Substitutions in a minibinder against a Longin domain-containing protein

The target was a Longin domain-containing protein, modelled with this sequence: MSMIFFACVVRVRDGLPLSASTDFHFNQDFLECRKKLKALSSVLARYPSRGTAKGRDLSIHFLSSGEIACMAICSSSYSTIMAFCFLEELQWAFAAAYDTTSISLASRPYAFLEFGL

The starting binder had this sequence: LPLVIKVKYDDDGFEVTFLVYRLPPVSEAEAQEKDESRRRFLMLIVIRAPDGTVRVEPFVLIPFPN

Predicted structure:
């Protein structure tokens, strides 16, 4: 049962959520995961550019590069190497899809949901 | 010296607070490490639900070397 439960992309300077996975079929725990990630983005901007917040049942992996940070909530048994591979691909794909001007000018949460995590 | 960062976030009546502390070093190398990005931290995510119940979830922040 190892999996990535939730992923998102946020703007580093203020924590604005830019995109998120739409995993509504995973249950009401999905809402709590979103609240944790949304709140966590402002804290992690002050810490290393990549790392893991390791809990008992969940791990939160994060990777910041330039103007965005990518984050994933996984089961604790999910491979850390695979999680960072996913995050690096996500960061690269998002940065390829949207230029820095569009990211800097975004004004509302989830302005880039069409990205299709 | 403990480092406490409190971030209060209200979404649908939920309040989320983060408390972040440096962990004691586990080696002489970590004890002499001056780069915060290479230190481990304890992060407590404190979630207060709209009904007032409180849940505390501890996480260990583990940095990766770049």
């Amino acid at each position: 049962m190892s999996m990535i439960f939730f992923a998102c992309v946020v703007r580093v300077r203020d924590g604005l959520p830019l995109s998120a996975s739409t995993d509504f079929h995973f249950n009401q725990d999905f809402l709590e995961c979103r609240k944790k990630l949304k709140a966590l983005s402002s804290v992690l901007a002050r810490y290393p550019s990549r790392g893991t917040a390791k809990g008992r049942d969940l791990s939160i992996h994060f990777l910041s590069s330039g103007e965005i940070a990518c984050m994933a909530i996984c089961s604790s048994s999910y491979s850390t190497i695979m999680a960072f591979c996913f995050l690096e691909e996500l960061q690269w794909a998002f940065a390829a899809a949207y230029d820095t001007t569009s990211i800097s000018l975004a004004s509302r949460p989830y302005a880039f949901l069409e990205f299709g995590l | 010296l403990p480092l406490v960062i409190k971030v209060k976030y209200d979404d649908d009546g939920f309040e989320v607070t983060f408390l972040v502390y440096r962990l004691p070093p586990v080696s002489e190398a970590e004890a002499q490490e001056k780069d915060e990005s290479r230190r481990r931290f304890l992060m407590l995510i404190v979630i207060r639900a709209p009904d007032g119940t409180v849940r505390v979830e501890p996480f260990v922040l583990i940095p990766f070397p770049n």

All structures and outcomes described here were computed, so gains and losses refer to predictions and not to measured affinities.

The first variant carried L3F, and predicted affinity was essentially unchanged from the starting design. Binder L3 sat in a loop and only grazed target Y47, and the phenylalanine found no stable partner. The starting design remained the reference, meaning the best design so far, on which the next substitution was made and against which it was judged.

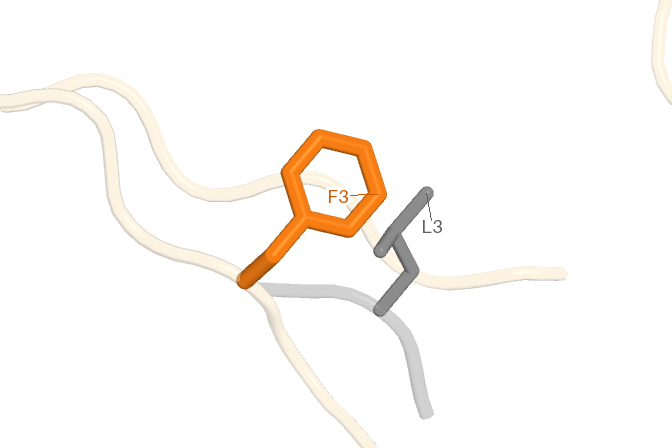
L3F, with the old binder laid onto the new pose and no target residue near enough to draw; in close-ups the old side chain is gray, the new one orange and target residues blue. The close-ups each come from a single predicted structure, whose polar contacts are dashed; the text follows the consensus of the predictions, so the two can differ.

I47Q, in the binder's third strand, gave a large predicted gain. The isoleucine had rested against K36 in a target helix, whereas the glutamine hydrogen-bonded to target E32 and K35 and lay along K35. An amide can both donate and accept hydrogen bonds, so it probably suited this charged patch better than a hydrocarbon did. Elsewhere, binder D11 and I45 came against target K35 and A39 respectively, while binder Y9 lost its contact with target A39 and binder F18 left target L40. This variant became the reference.

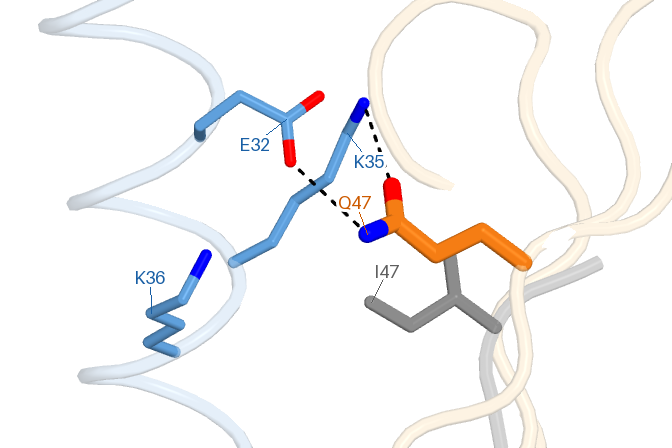
I47Q, shown with target E32, K35 and K36.

Predicted affinity decreased with Y9A, in the first strand. The tyrosine had hydrogen-bonded to the backbone of target K35 and leaned on target K38, but alanine kept no steady contact. Binder D11 also stopped packing against target K35, binder Q47 lost its hydrogen bond to that lysine, and binder M43 left target L40. The tyrosine may therefore have helped seat its neighbours on the helix, and it was retained.

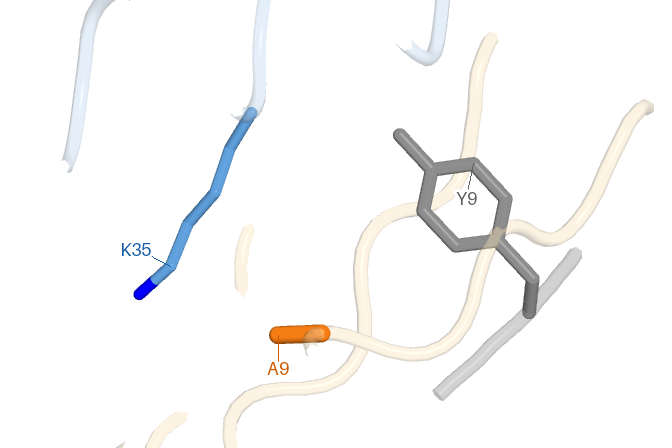
Y9A beside target K35, with the old binder laid onto the new pose.

I5Q, also in the first strand, made no appreciable difference to predicted affinity. The isoleucine had sat against target V43, while the glutamine only brushed target S42, V43, R46 and Y47. Trading a nonpolar contact for these glancing ones was apparently an even exchange, and the reference kept I5.

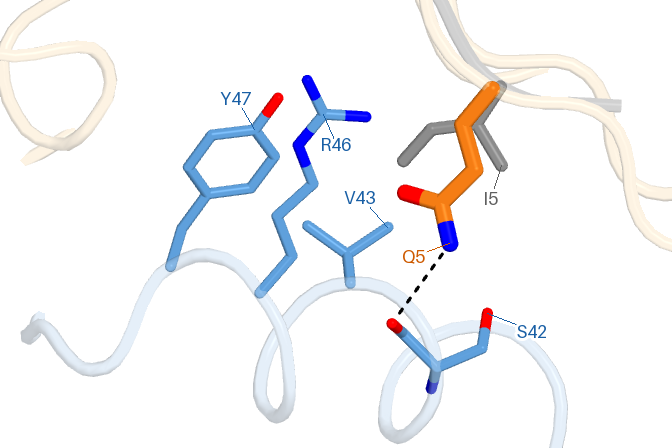
I5Q, shown with target S42, V43, R46 and Y47.

In the fourth strand, V60I was neutral in the prediction. Both valine and isoleucine formed a backbone-to-backbone hydrogen bond with target K54, the kind that pairs neighbouring strands and does not directly involve the side chain. Binder F14 lost its contact with target K35 at no evident cost. The substitution was not kept.

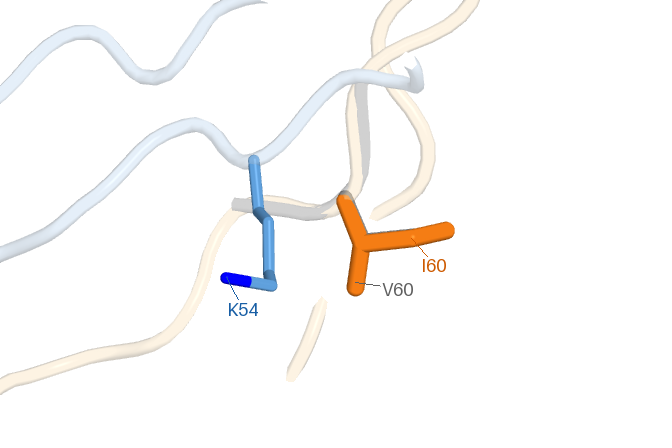
V60I, shown with target K54.

F18V, in the second strand, increased predicted affinity. The phenylalanine had touched target A39 and V43; the valine reached only A39, and binder V20 took up the contact with V43. Binder Y9 moved from target K35 and K38 to A39, and binder D11 switched its salt bridge from target R34 to K38. These shifts suggest that a smaller side chain let the binder's sheet settle more comfortably against the helix. The reference now carried I47Q and F18V.

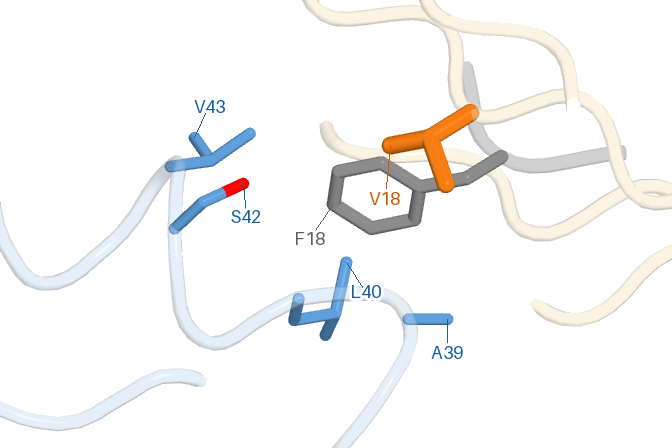
F18V, shown with target A39, L40, S42 and V43.

I5Q was then made on this new reference and brought a predicted gain. Isoleucine and glutamine both lay against target V43 and R46, so the visible differences were elsewhere. The backbone of binder V4 gained a hydrogen bond to target R46, binder V18 reached target V43, and binder Y9 shifted its packing from target A39 to K38. Binder D11 lost its salt bridge to target K38, and binder M43 its contact with target L44.

The same substitution had been neutral alongside binder F18, so its value seems to have depended on the fit that V18 allowed. I5Q joined I47Q and F18V in the reference.

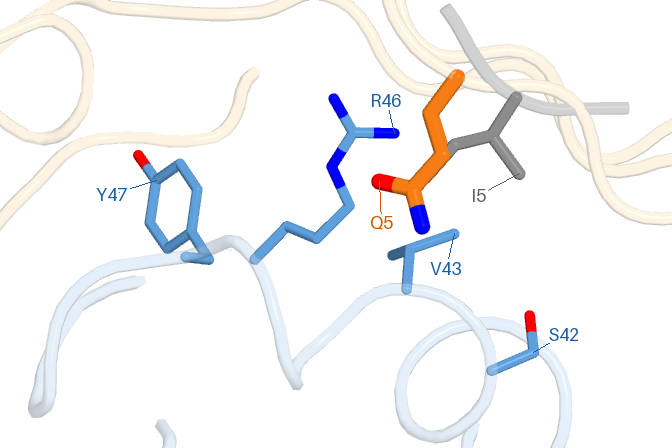
I5Q in the binder carrying V18, shown with target S42, V43, R46 and Y47.

Predicted affinity held steady with F14D, in the second strand. The phenylalanine had lain against target K35, and the aspartate formed a salt bridge with it instead. Lysine offers both a hydrocarbon stem and a charged tip, and neither way of engaging it appeared to have an advantage here. The reference stayed as it was.

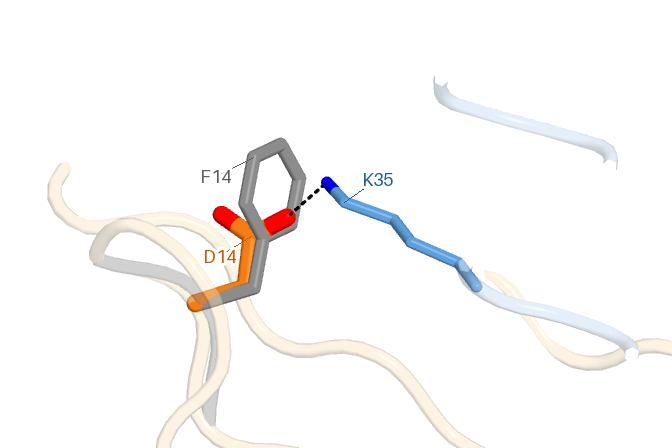
F14D, shown with target K35.

V60I, repeated on the current reference, again gave neither a predicted gain nor a loss. The main-chain hydrogen bond with target K54 persisted, and the extra methyl group found nothing new to touch. The binder kept V60.

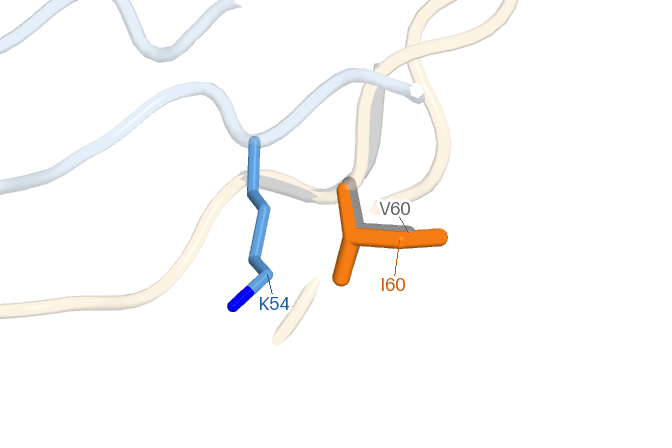
V60I in the binder carrying Q5 and V18, shown with target K54.

F14L left predicted affinity about where it was. Leucine only skimmed target K35, where the aromatic ring had made firmer contact. Taken with the aspartate variant, this suggested that binder position 14 contributed little despite lying at the interface. The leucine was not carried forward.

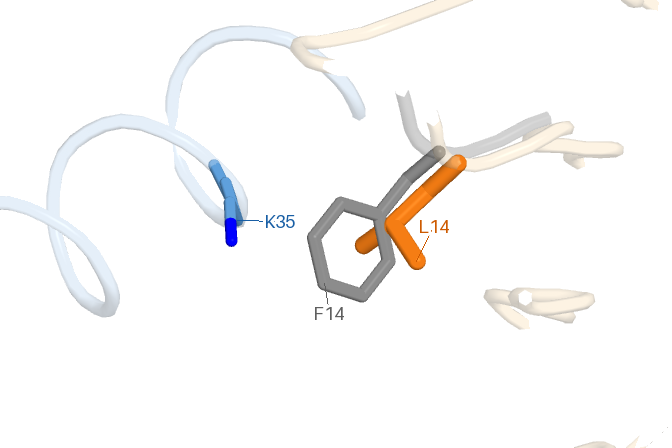
F14L, shown with target K35.

With V60N, the prediction was also level with the reference. The polar asparagine made the same backbone hydrogen bond to target K54 as valine and isoleucine had, consistent with a position that worked through its main chain. The hydrogen bond from binder V4 to target R46 disappeared without a clear penalty, which cautions against crediting that bond alone for the earlier effect of I5Q. The reference was unchanged.

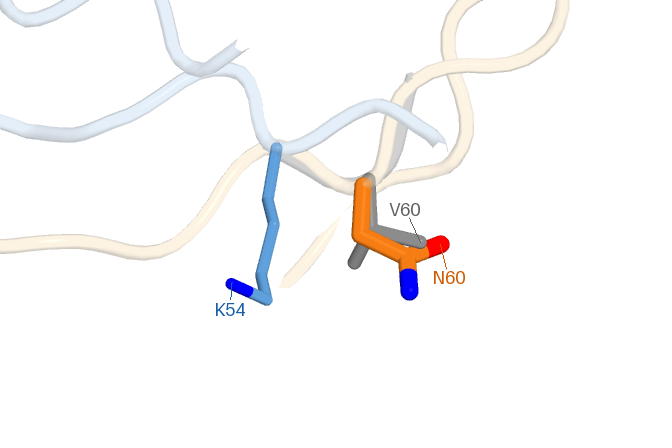
V60N, shown with target K54.

D11W, in the first strand, produced a predicted loss. The aspartate had formed a salt bridge with target R34 and, through its backbone, a hydrogen bond to target K35. Tryptophan replaced these with packing against target L31, R34 and K35. Binder Q47 also regained its hydrogen bond and packing with target K35, which had lapsed in the reference. The added contact apparently could not make up for losing an acidic group beside a basic stretch of helix, and the binder kept D11.

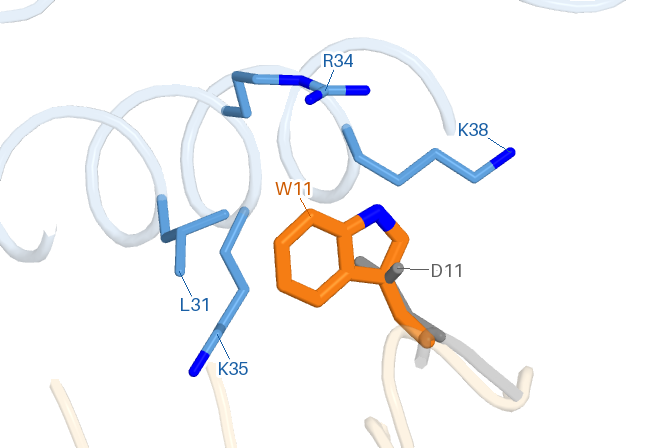
D11W, shown with target L31, R34, K35 and K38.

Predicted affinity decreased sharply with Y9E. In this reference, the tyrosine rested on target K38 and hydrogen-bonded to the backbone of target A39; glutamate exchanged both for a salt bridge with K38. Since alanine had also done worse, the likely requirement was tyrosine's combination of a broad ring and a hydrogen-bond donor. Glutamate may additionally have paid a price for shedding water from its charge. It was not adopted.

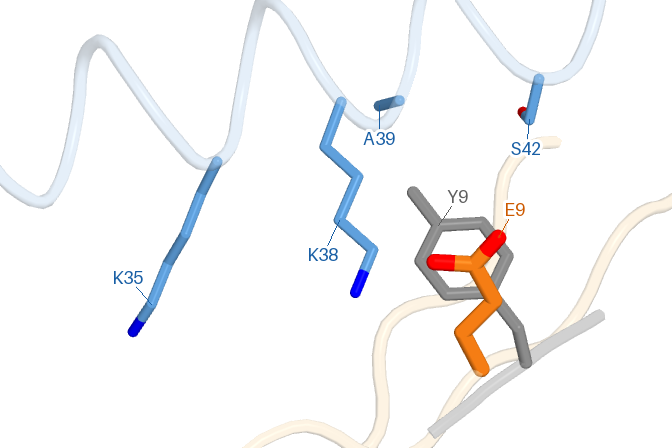
Y9E, shown with target K35, K38, A39 and S42.

V20F, in the second strand, led to a predicted loss. The phenylalanine preserved the valine's contact with target V43 and also reached target Y47. However, binder V18 came away from target V43, and target R46 lost both its hydrogen bond with binder V4 and its packing with binder Q5. The larger ring plausibly crowded its neighbours off the helix, so V20 stayed in the reference.

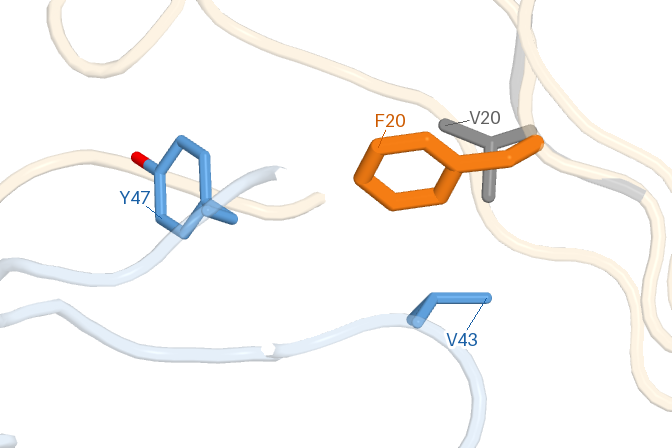
V20F, shown with target V43 and Y47.

F64G, in the loop near the binder's C terminus, had little effect on predicted affinity. Glycine gave up the ring's contacts with target R50 and F84 but preserved the backbone hydrogen bond with R50. As at binder position 60, the main chain seemed to matter more than the side chain. The reference retained F64.

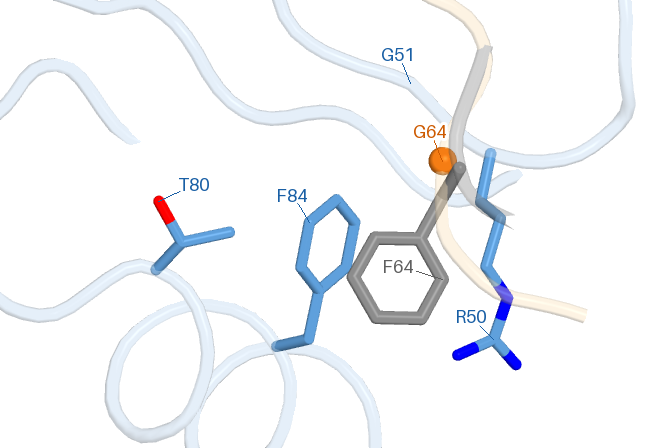
F64G, shown with target R50, G51, T80 and F84.

A predicted loss followed M43L, in the third strand. Methionine had nestled against target L40, whereas leucine made only marginal contact with target L40 and V43. Both are hydrophobic, but leucine is shorter and branched, and it probably could not follow the path of the flexible methionine. The binder kept M43.

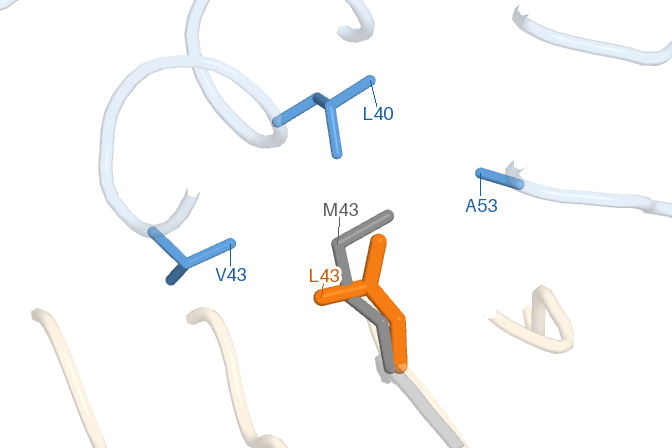
M43L, shown with target L40, V43 and A53.

Q5V decreased predicted affinity. The glutamine had lain against target V43 and R46, while valine held no lasting contact. Binder V4 lost its hydrogen bond to target R46, and binder Y9 lost its hold on target K38 and A39. New contacts from binder M43 to target L44, and from binder I45 to target K36 and L40, did not compensate. Valine may have been too short to span the gap, letting the sheet shift, and it was not kept.

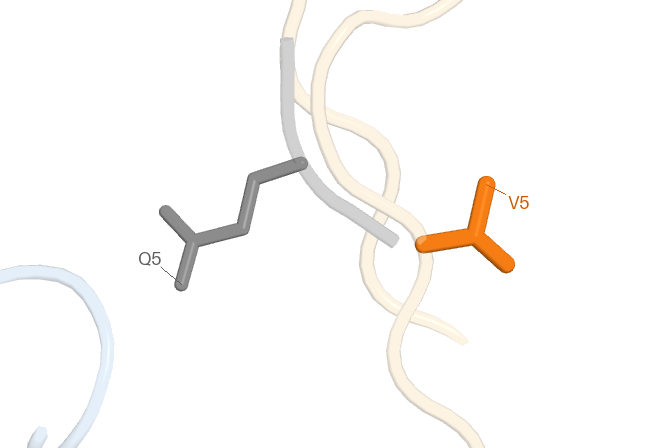
Q5V, with the old binder laid onto the new pose and no target residue near enough to draw.

The best design overall combined I5Q, F18V and I47Q. It showed a large predicted gain over the start, and its interface was modelled with confidence.

Its sequence was: LPLVQKVKYDDDGFEVTVLVYRLPPVSEAEAQEKDESRRRFLMLIVQRAPDGTVRVEPFVLIPFPN

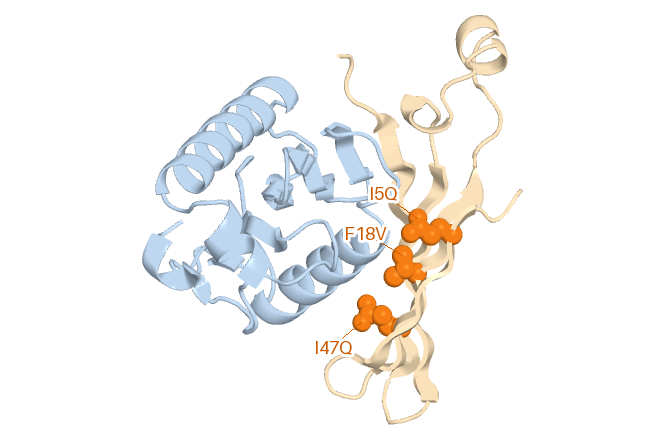
The whole final complex, with the target pale blue, the binder pale orange and the side chains that differ from the start as orange spheres.

The predictions favored a binder that laid its sheet against the target helix and paired its fourth strand with the target's strand. At the charged end of the helix, they preferred tyrosine at binder position 9 for packing and hydrogen bonding, aspartate at 11 opposite target R34, and glutamine over isoleucine at 47. Binder Q47 had no steady target contact in the final model, so its early hydrogen bonds may not fully explain its benefit.

Around target A39, L40 and V43, the predictions favored compact valines at binder positions 18 and 20, a flexible methionine at 43 and, once V18 was present, glutamine at 5. Binder positions 60, 62 and 64 bonded through their backbones to target K54, T52 and R50, and the side chains tried at 60 and 64 mattered little, as did those at binder positions 3 and 14. Binder F41, F59 and L61 supplied further packing and binder E57 a salt bridge to target K36, but these were never varied.

The choices to avoid in the binder, according to the predictions, were bulky aromatics at 11, 18 or 20, the shorter, branched valine at 5 or leucine at 43, and above all giving up the tyrosine at 9, even in return for a salt bridge.